Biochemist: The target is a carboxymuconolactone decarboxylase-like domain-containing protein, with this sequence: MTARLDPFAAAPSLMKSWFSISTAVASSLESSLIELVKIRASQINGCANCINMHTAEARAKGESEQRIYLLSAWREAPCYTDRERAALAWTETLTRLSEGHAHAAAYEALKAEFTEEEQVKLTLMINIINGWNRLAVGFGLWVEPAAAKAIAEKAVA

The starting minibinder is: DVELSEEEFQELAEIAIEEFEKFLEENPGITWQSVLAKGGSDFLYDLVQFLAAGNDPDDFFEEFFR

Computed backbone of the complex, before any changes:
């Protein structure tokens, strides 16, 4: 009784289109970068469903536990590349739009690491994960992914 | 992975969704939510790649839900 509504049942045509464009954008940049962006935005928005899904999926794709654990404090951690740091700064400033106006420094770092096409792709990915965060938080969604279950089973074994 | 233009990906994604909806009609106990639980956020990408390789979507569904 945790879900308030199933968006795929309530608006199937729009949700299918939303899922299709989400998939296309997520596949347009390197997978490990996209997973960090998804997790960080989800942390800021307090979306437990999306954190659970994307940390498990990142781990299944080879992401280290330490990089996931440090992600909420990435500015103070040495384990991210300049390209990853630029994406994380951009993710934070665009996820927290109502909290600030100092986007110029984040954009300079972004411009140094991403082509103009990649800047748009990353921005669209940020929009998309924020949209999924809103759907999951707003409607109380919880999906236990197989990747999370498999990781938990290996840790106990 | 098969290289696809953005237009080719969208065309195959529409086909993939149509084929999966047919599968759901034939298997009423299976939902998009249960599919996301099993296949994660990459389900549609994986199906599109399978179709782009020239494979029958029914083979994908048989393997995915075995």
């Amino acid at each position: 009784m945790t879900a308030r509504l199933d968006p795929f049942a309530a608006a199937p045509s729009l949700m299918k289109s939303w899922f299709s464009i989400s998939t296309a954008v997520a596949s347009s940049l390197e997978s490990s970068l996209i997973e960090l962006v998804k997790i960080r935005a989800s942390q800021i928005n307090g979306c437990a469903n999306c954190i659970n899904m994307h940390t498990a999926e990142a781990r299944a794709k080879g992401e280290s536990e330490q990089r996931i654990y440090l992600l909420s404090a990435w500015r103070e951690a040495p384990c991210y590349t300049d390209r990853e740091r630029a994406a994380l700064a951009w993710t934070e400033t665009l996820t927290r739009l109502s909290e600030g106006h100092a986007h110029a420094a984040a954009y300079e770092a972004l411009k140094a690491e991403f082509t103009e096409e990649e800047q748009v792709k990353l921005t669209l990915m940020i929009n998309i994960i924020n949209g999924w965060n809103r759907l999951a938080v707003g409607f109380g969604l919880w999906v236990e992914p197989a990747a999370a279950k498999a990781i938990a089973e290996k840790a106990v074994a | 992975d098969v290289e696809l233009s953005e237009e080719e990906f969208q065309e195959l994604a529409e086909i993939a969704i149509e084929e999966f909806e047919k599968f759901l009609e034939e298997n009423p106990g299976i939902t998009w939510q249960s599919v996301l639980a099993k296949g994660g956020s990459d389900f549609l990408y994986d199906l599109v790649q399978f179709l782009a390789a020239g494979n029958d979507p029914d083979d994908f569904f048989e393997e995915f839900f075995r």

Structural biologist: Every structure and binding outcome here is predicted by computation, not measured.

Biochemist: The first variant is Q10A+I17G+L44K+Y45M. Binder Q10 grazes target I21, while I17 rests on target K16 and S20, L44 on F19, S20 and T23, and Y45 on S27. Would binding be unaffected?

Structural biologist: No, it is predicted to drop, and no reliable pose emerges. Losing hydrophobic packing at binder positions 17 and 44 could explain that, but the four effects can't be separated.

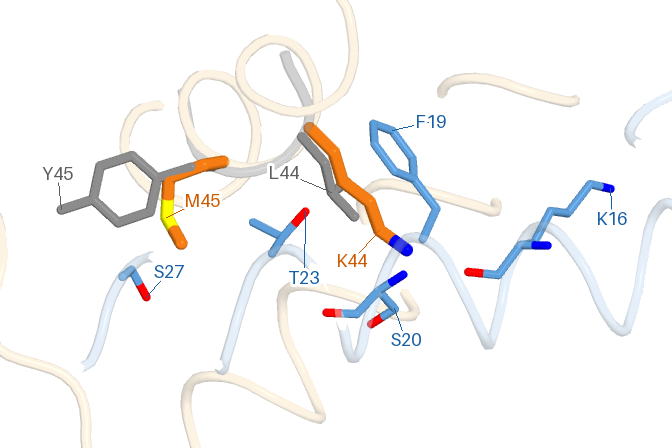
L44K+Y45M overlaid on the parent's pose near target F19, T23 and S27, with old side chains gray, new ones orange and target residues blue. Dashes in these pictures mark polar contacts in a single prediction; the description keeps to bonds found in a majority of the models.

Biochemist: Binder A37 makes a backbone hydrogen bond with target A146, and loop residue S41 hydrogen-bonds to target E57. Does A37L+S41K reduce the hold?

Structural biologist: Yes, the modelled hold is reduced, and the placement becomes uncertain. Lysine might seem to suit a glutamate, but it may be too long to replace serine's close hydrogen bond. The leucine could also contribute.

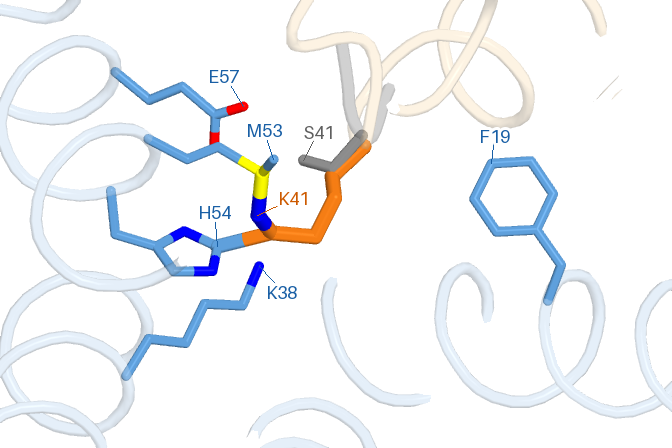
S41K beside target M53, H54 and E57.

Biochemist: Y45, in the binder's third helix, lies against target S27. After Y45I, how well does it bind?

Structural biologist: Probably less well, as the prediction settles on no clear pose. A short, branched side chain may not cover the surface that the tyrosine ring reaches.

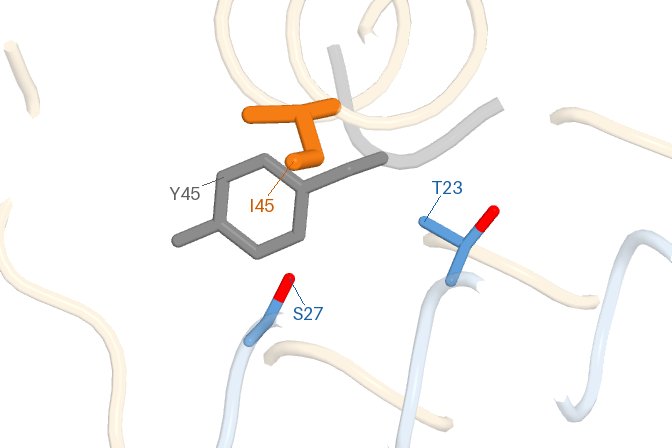
Y45I near target T23 and S27.

Biochemist: What's the verdict on Y45D, at that same contact with target S27?

Structural biologist: Unfavourable, with weaker predicted binding and no dependable pose. Since a hydrophobic and a charged replacement both fall short, tyrosine's size and flat shape probably matter.

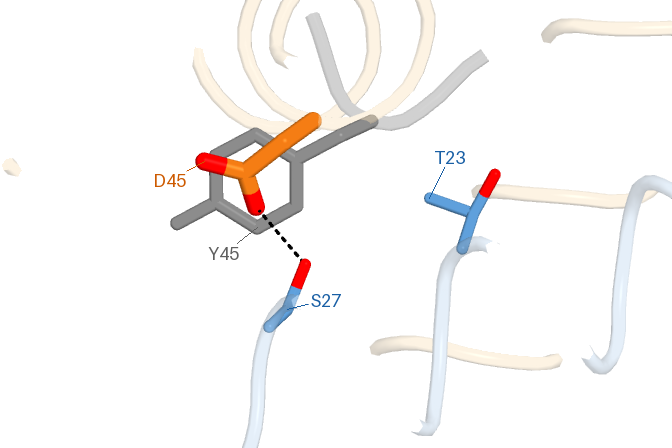
Y45D near target T23 and S27.

Biochemist: Binder E21 forms a salt bridge with target K16, and L36 sits against target F8 and F19. What's the effect of E21L+L36Y?

Structural biologist: Negative, by prediction, with the binder's position unresolved. Leucine can't keep the salt bridge, and tyrosine may crowd the two phenylalanines. Either could be responsible.

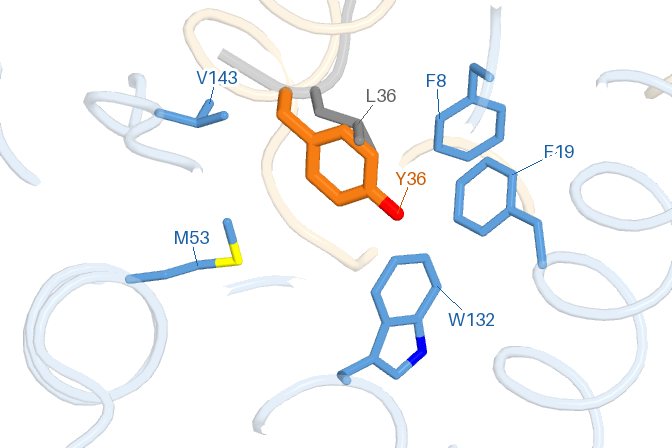
L36Y among target F8, F19 and V143.

Biochemist: Binder F9 covers target T23 and A24, and W32 contacts target F8 and F19. How does F9T+W32V compare with the parent in affinity?

Structural biologist: It falls short in the prediction and has no convincing pose. Two large rings give way to small side chains, presumably leaving less hydrophobic surface to bury.

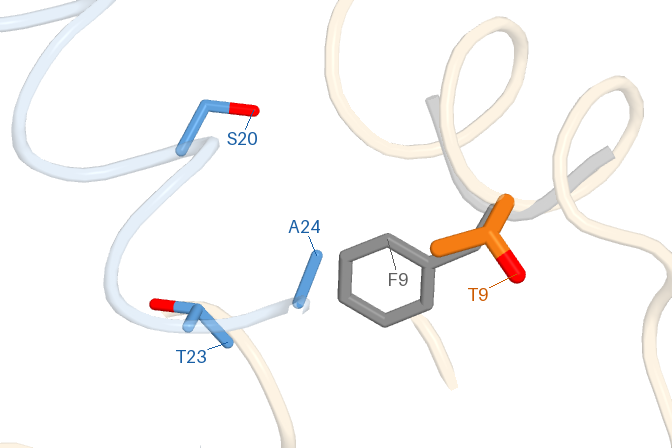
F9T overlaid on the parent's pose near target S20, T23 and A24.

Biochemist: A13, in the binder's first helix, only brushes target S20. Would A13L leave binding unchanged?

Structural biologist: No, predicted binding rises, and this becomes the parent. Leucine lightly touches target S20, T23 and A24, and binder F9 now reaches target S27. The backbone bond to target A146 and binder L44's contact with S20 are lost. The larger side chain may fill a gap and reseat the helix.

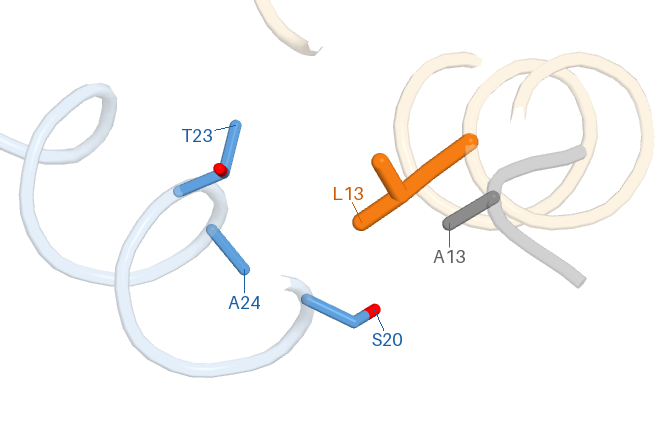
A13L facing target S20, T23 and A24.

Biochemist: Binder E6 pairs with target K121 but lies near E117. F9 meets target T23 and S27, W32 meets F8, K16 and F19, and L44 meets F19 and T23. Does E6A+F9W+W32K+L44I loosen the hold?

Structural biologist: Yes, the computed hold is greatly reduced, with no trustworthy pose. A lysine placed among phenylalanines and beside target K16 is a plausible cause, though it isn't tested alone.

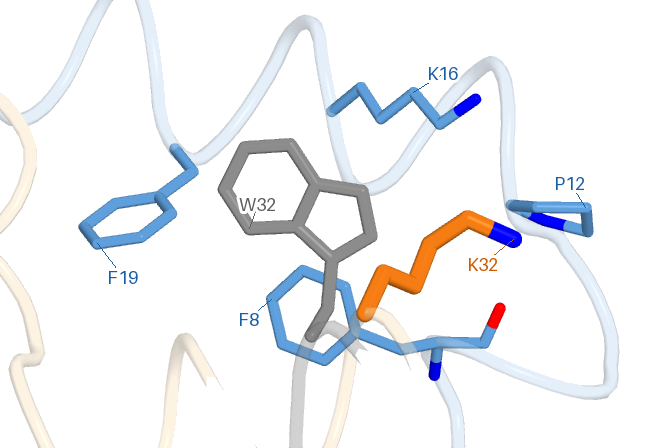
W32K overlaid on the parent's pose near target F8, K16 and F19.

Biochemist: Binder S41 still bonds to target E57, and Y45 still leans on target S27. How well does S41K+Y45N bind?

Structural biologist: Probably far less well than the parent, and it can't be placed reliably. Both positions feature in earlier setbacks, and losing the ring could account for much of this one.

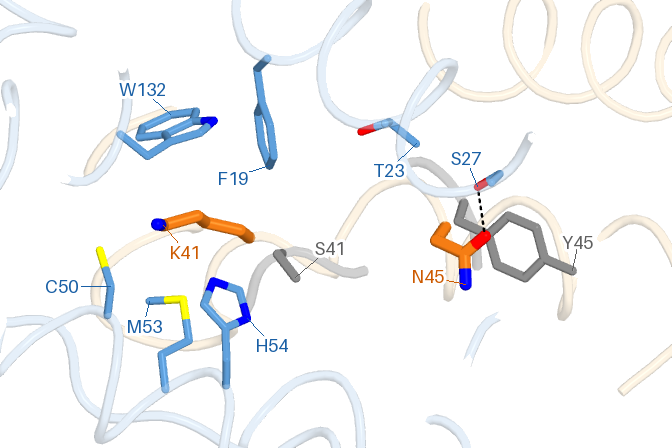
S41K+Y45N near target T23, S27 and H54.

Biochemist: A37, in the binder's second helix, now just skims target V143, E144 and P145. What's the verdict on A37E?

Structural biologist: Favourable: predicted binding improves, so E37 joins L13 in the parent. It packs against target V143, and the backbone bond to A146 returns, although binder Q33 leaves target D6. No salt bridge appears, so glutamate's carbon chain may matter more than its charge.

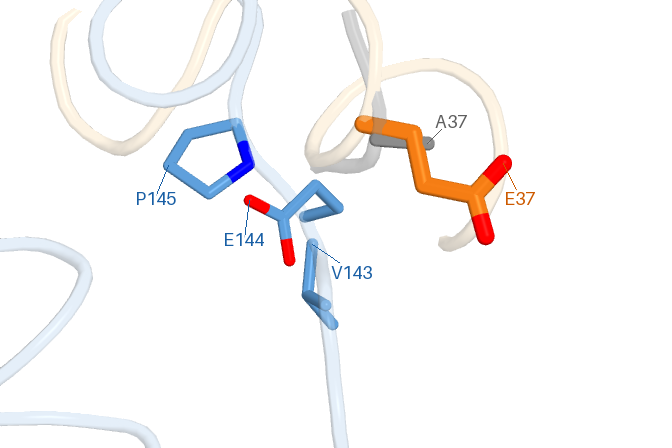
A37E beside target V143, E144 and P145.

Biochemist: Binder E6 pairs with target K121, W32 rests on F8, K16 and F19, E37 engages V143 and A146, and G40 grazes F19, E57 and P145. What's the effect of E6D+W32F+E37L+G40F?

Structural biologist: Strongly negative in the prediction, with no settled pose. Phenylalanine may not fit where glycine sits in the binder's loop, and the smaller ring at 32 may lose packing. No single substitution can be blamed.

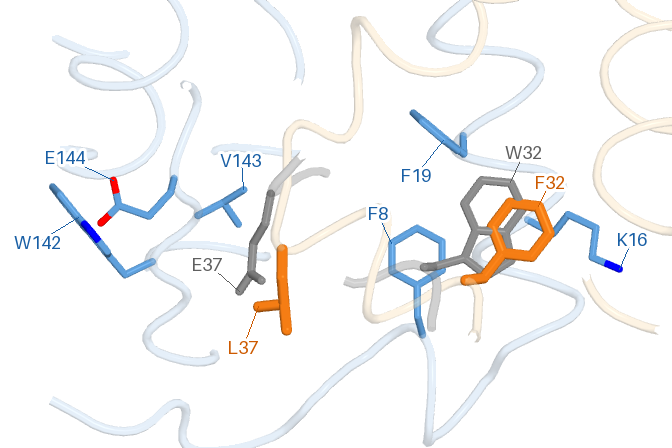
W32F+E37L near target F8, F19 and V143.

Biochemist: Binder F9 touches target S27, while D42 forms a salt bridge with target K61 and lies near E57. How does F9Y+D42A compare?

Structural biologist: Its predicted affinity falls far short, and its pose is uncertain. Alanine removes a possible repulsion but also the salt bridge, while tyrosine's hydroxyl may be awkward to bury.

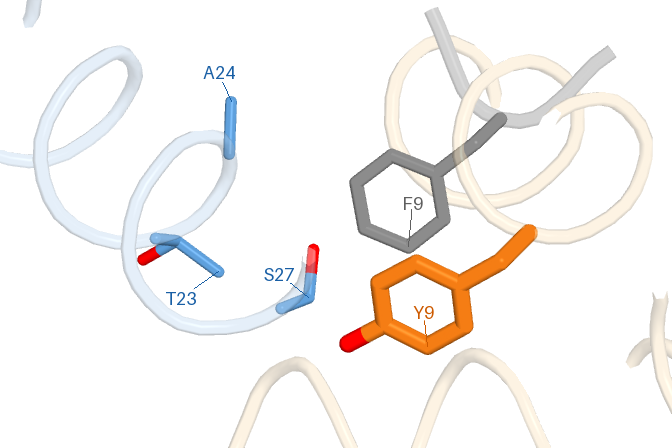
F9Y near target T23, A24 and S27.

Biochemist: In this parent, binder E21 lies against target K16 without a salt bridge, and D46 has no lasting target contact. Would E21D+D46N leave binding unaffected?

Structural biologist: No, binding is expected to rise, and both are carried forward. D21 keeps the contact and forms the salt bridge, though binder L36 slips off target F8. The shorter acid may position its charge better. N46 still has no steady contact, but removing a negative charge could help too.

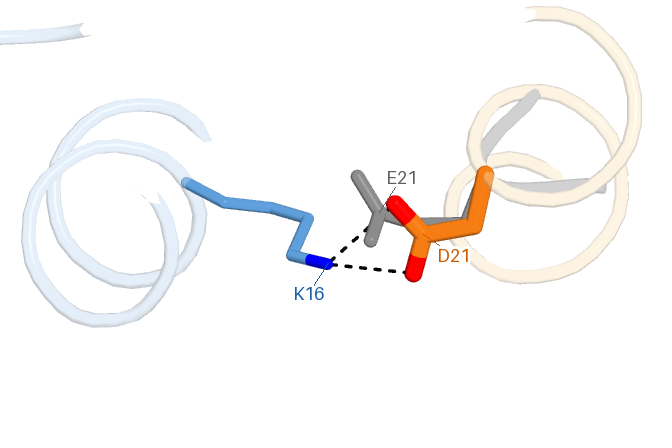
E21D beside target K16.

Biochemist: Binder E37 has its contact with target V143 and its backbone bond to A146. Does E37F weaken the hold?

Structural biologist: Yes, the modelled hold is much weaker. Phenylalanine still meets V143, but the backbone bond disappears, as does binder D21's packing on target K16. Binder Q33 regains target D6. The bulky ring may push the two backbones apart.

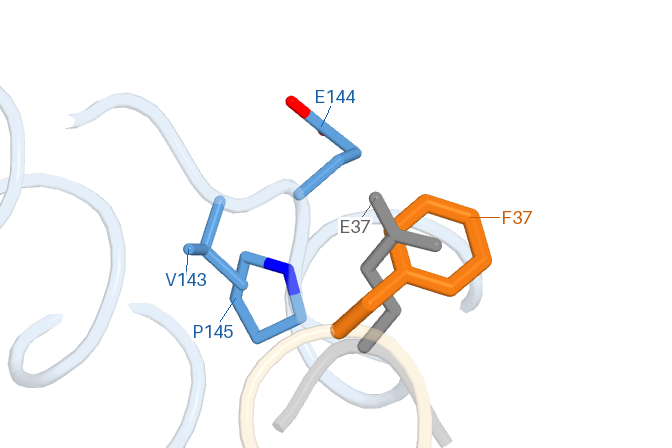
E37F beside target V143, E144 and P145.

Biochemist: Binder F9 lies across target T23 and S27. After F9L, how well does it bind?

Structural biologist: Probably about as well as before, so the parent stays. Leucine contacts target A24 instead, binder L36 regains target F8, and binder I17 loses target S20. These shifts may cancel out, and a ring seems unnecessary here.

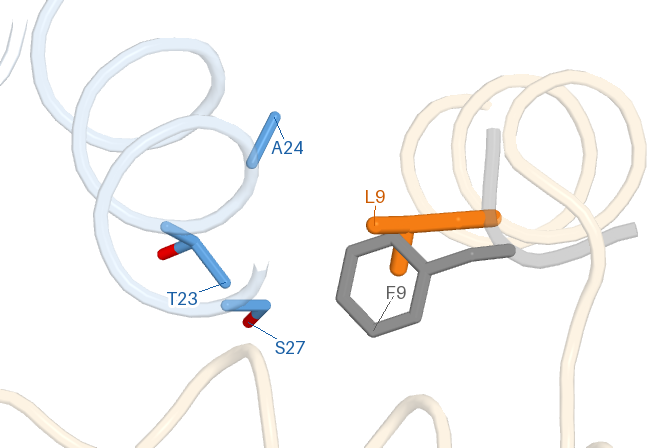
F9L near target T23, A24 and S27.

Biochemist: L44, in the binder's third helix, nestles against target F19 and T23. What's the verdict on L44R?

Structural biologist: Very unfavourable, with much weaker predicted binding and no credible pose. Burying a charge against phenylalanine is probably costly, which also fits the earlier variant containing L44K.

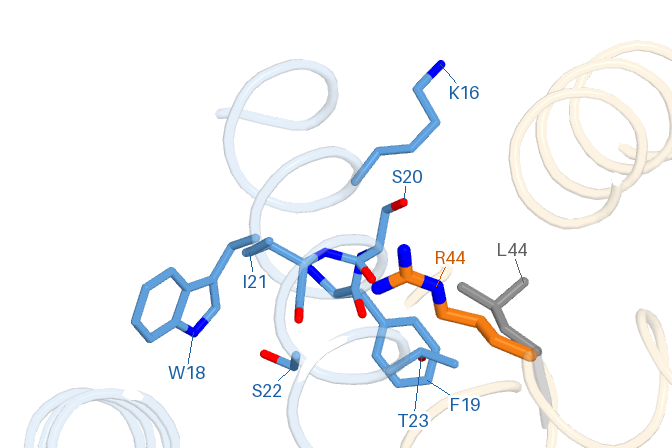
L44R overlaid on the parent's pose near target F19, S20 and T23.

Biochemist: Binder L13 now packs against target A24. What's the effect of the reversion L13A?

Structural biologist: Sharply negative, as computed. Alanine only brushes target S20. Binder F9 loses target S27, I17 loses S20, and L44 trades F19 for S20. Leucine apparently supports its neighbours' packing as well as making its own contact.

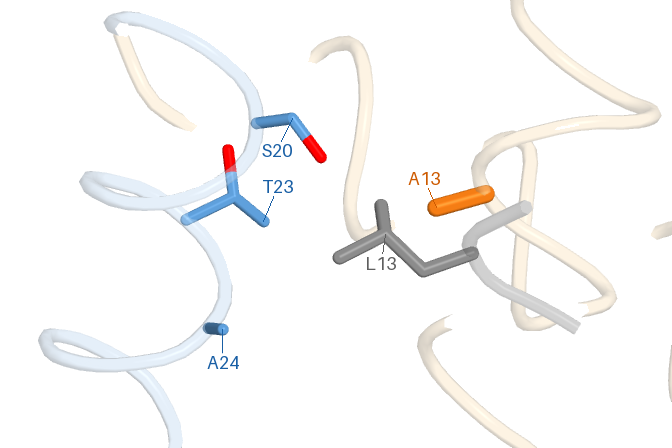
L13A facing target S20, T23 and A24.

Biochemist: How does E37D compare, given binder E37's contacts with target V143 and A146?

Structural biologist: It falls short of the parent in predicted affinity. Aspartate makes only glancing contact with target V143, E144 and A146, and the backbone bond is gone. The charge is the same, so length is the likely difference.

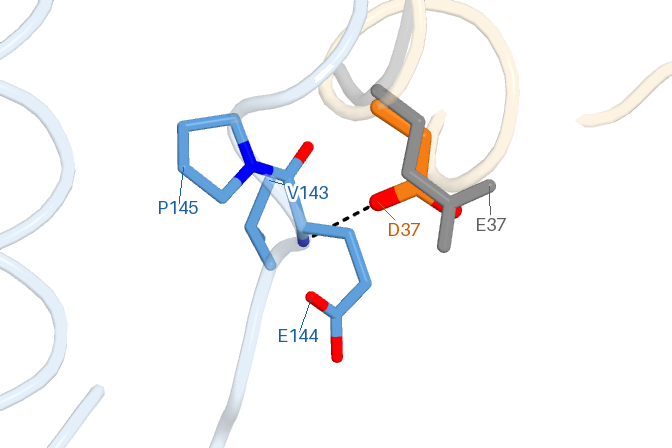
E37D beside target V143, E144 and P145.

Biochemist: Binder F9 rests on target T23 and S27, Q33 skims target W142 and V143, and I30 and V35 have no steady target contact. Would F9L+I30Y+Q33M+V35A leave binding unchanged?

Structural biologist: No, predicted binding rises greatly, and all four are kept. L9 meets target A24, M33 packs against F8, and A35 grazes F19. Y30 has no steady contact, and binder I17 loses target S20. F9L alone is neutral, so the gain probably involves the others. Methionine against phenylalanine is an appealing explanation, but no variant isolates it.

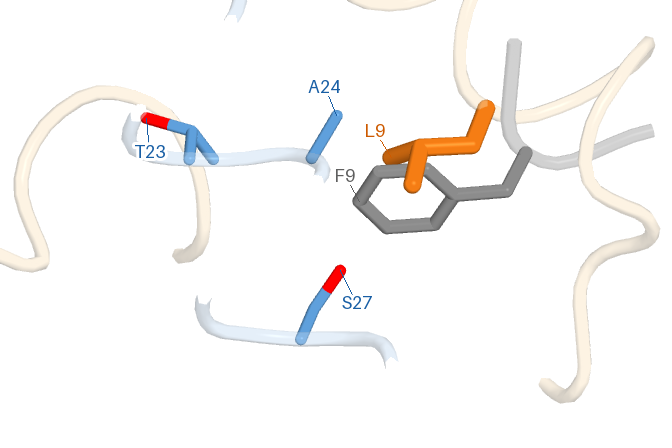
F9L near target T23, A24 and S27.

Biochemist: Which design is best overall?

Structural biologist: That last one, which has a confidently modelled interface and is predicted to bind far better than the start. It carries F9L+A13L+E21D+I30Y+Q33M+V35A+A37E+D46N: DVELSEEELQELLEIAIEEFDKFLEENPGYTWMSALEKGGSDFLYNLVQFLAAGNDPDDFFEEFFR

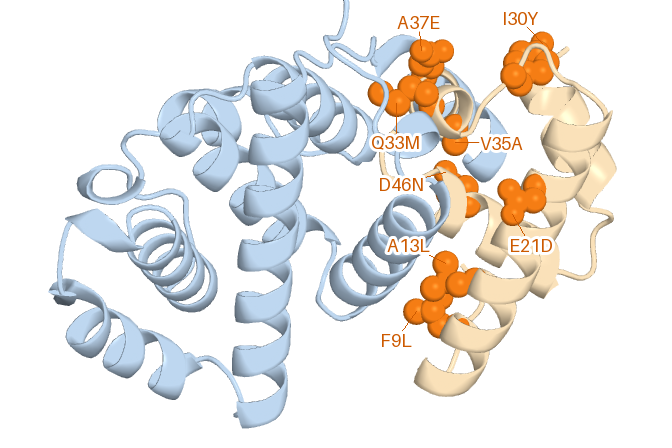
The whole final complex, with the target pale blue, the binder pale orange and side chains that differ from the start as orange spheres.

Biochemist: So what does this target want from a binder?

Structural biologist: The predictions favour a hydrophobic centre. Binder W32, M33, L36 and L44 together cover target F8 and F19. Along the target helix from K16 to S27, they favour leucine over alanine at binder position 13, leucine or phenylalanine at 9, and tyrosine at 45, with I17 resting on K16. At 37, glutamate seems to have a suitable length for target V143, although the final model lacks its backbone bond to A146.

Around that centre, binder E6, D21 and D42 pair with target K121, K16 and K61, and S41 hydrogen-bonds to E57, though none is tested alone.

The clearest things to avoid are arginine at binder position 44, alanine at 13, isoleucine or aspartate at 45, and phenylalanine or aspartate at 37. Replacing W32 or putting lysine at 41 also looks risky, but that evidence comes only from combined substitutions.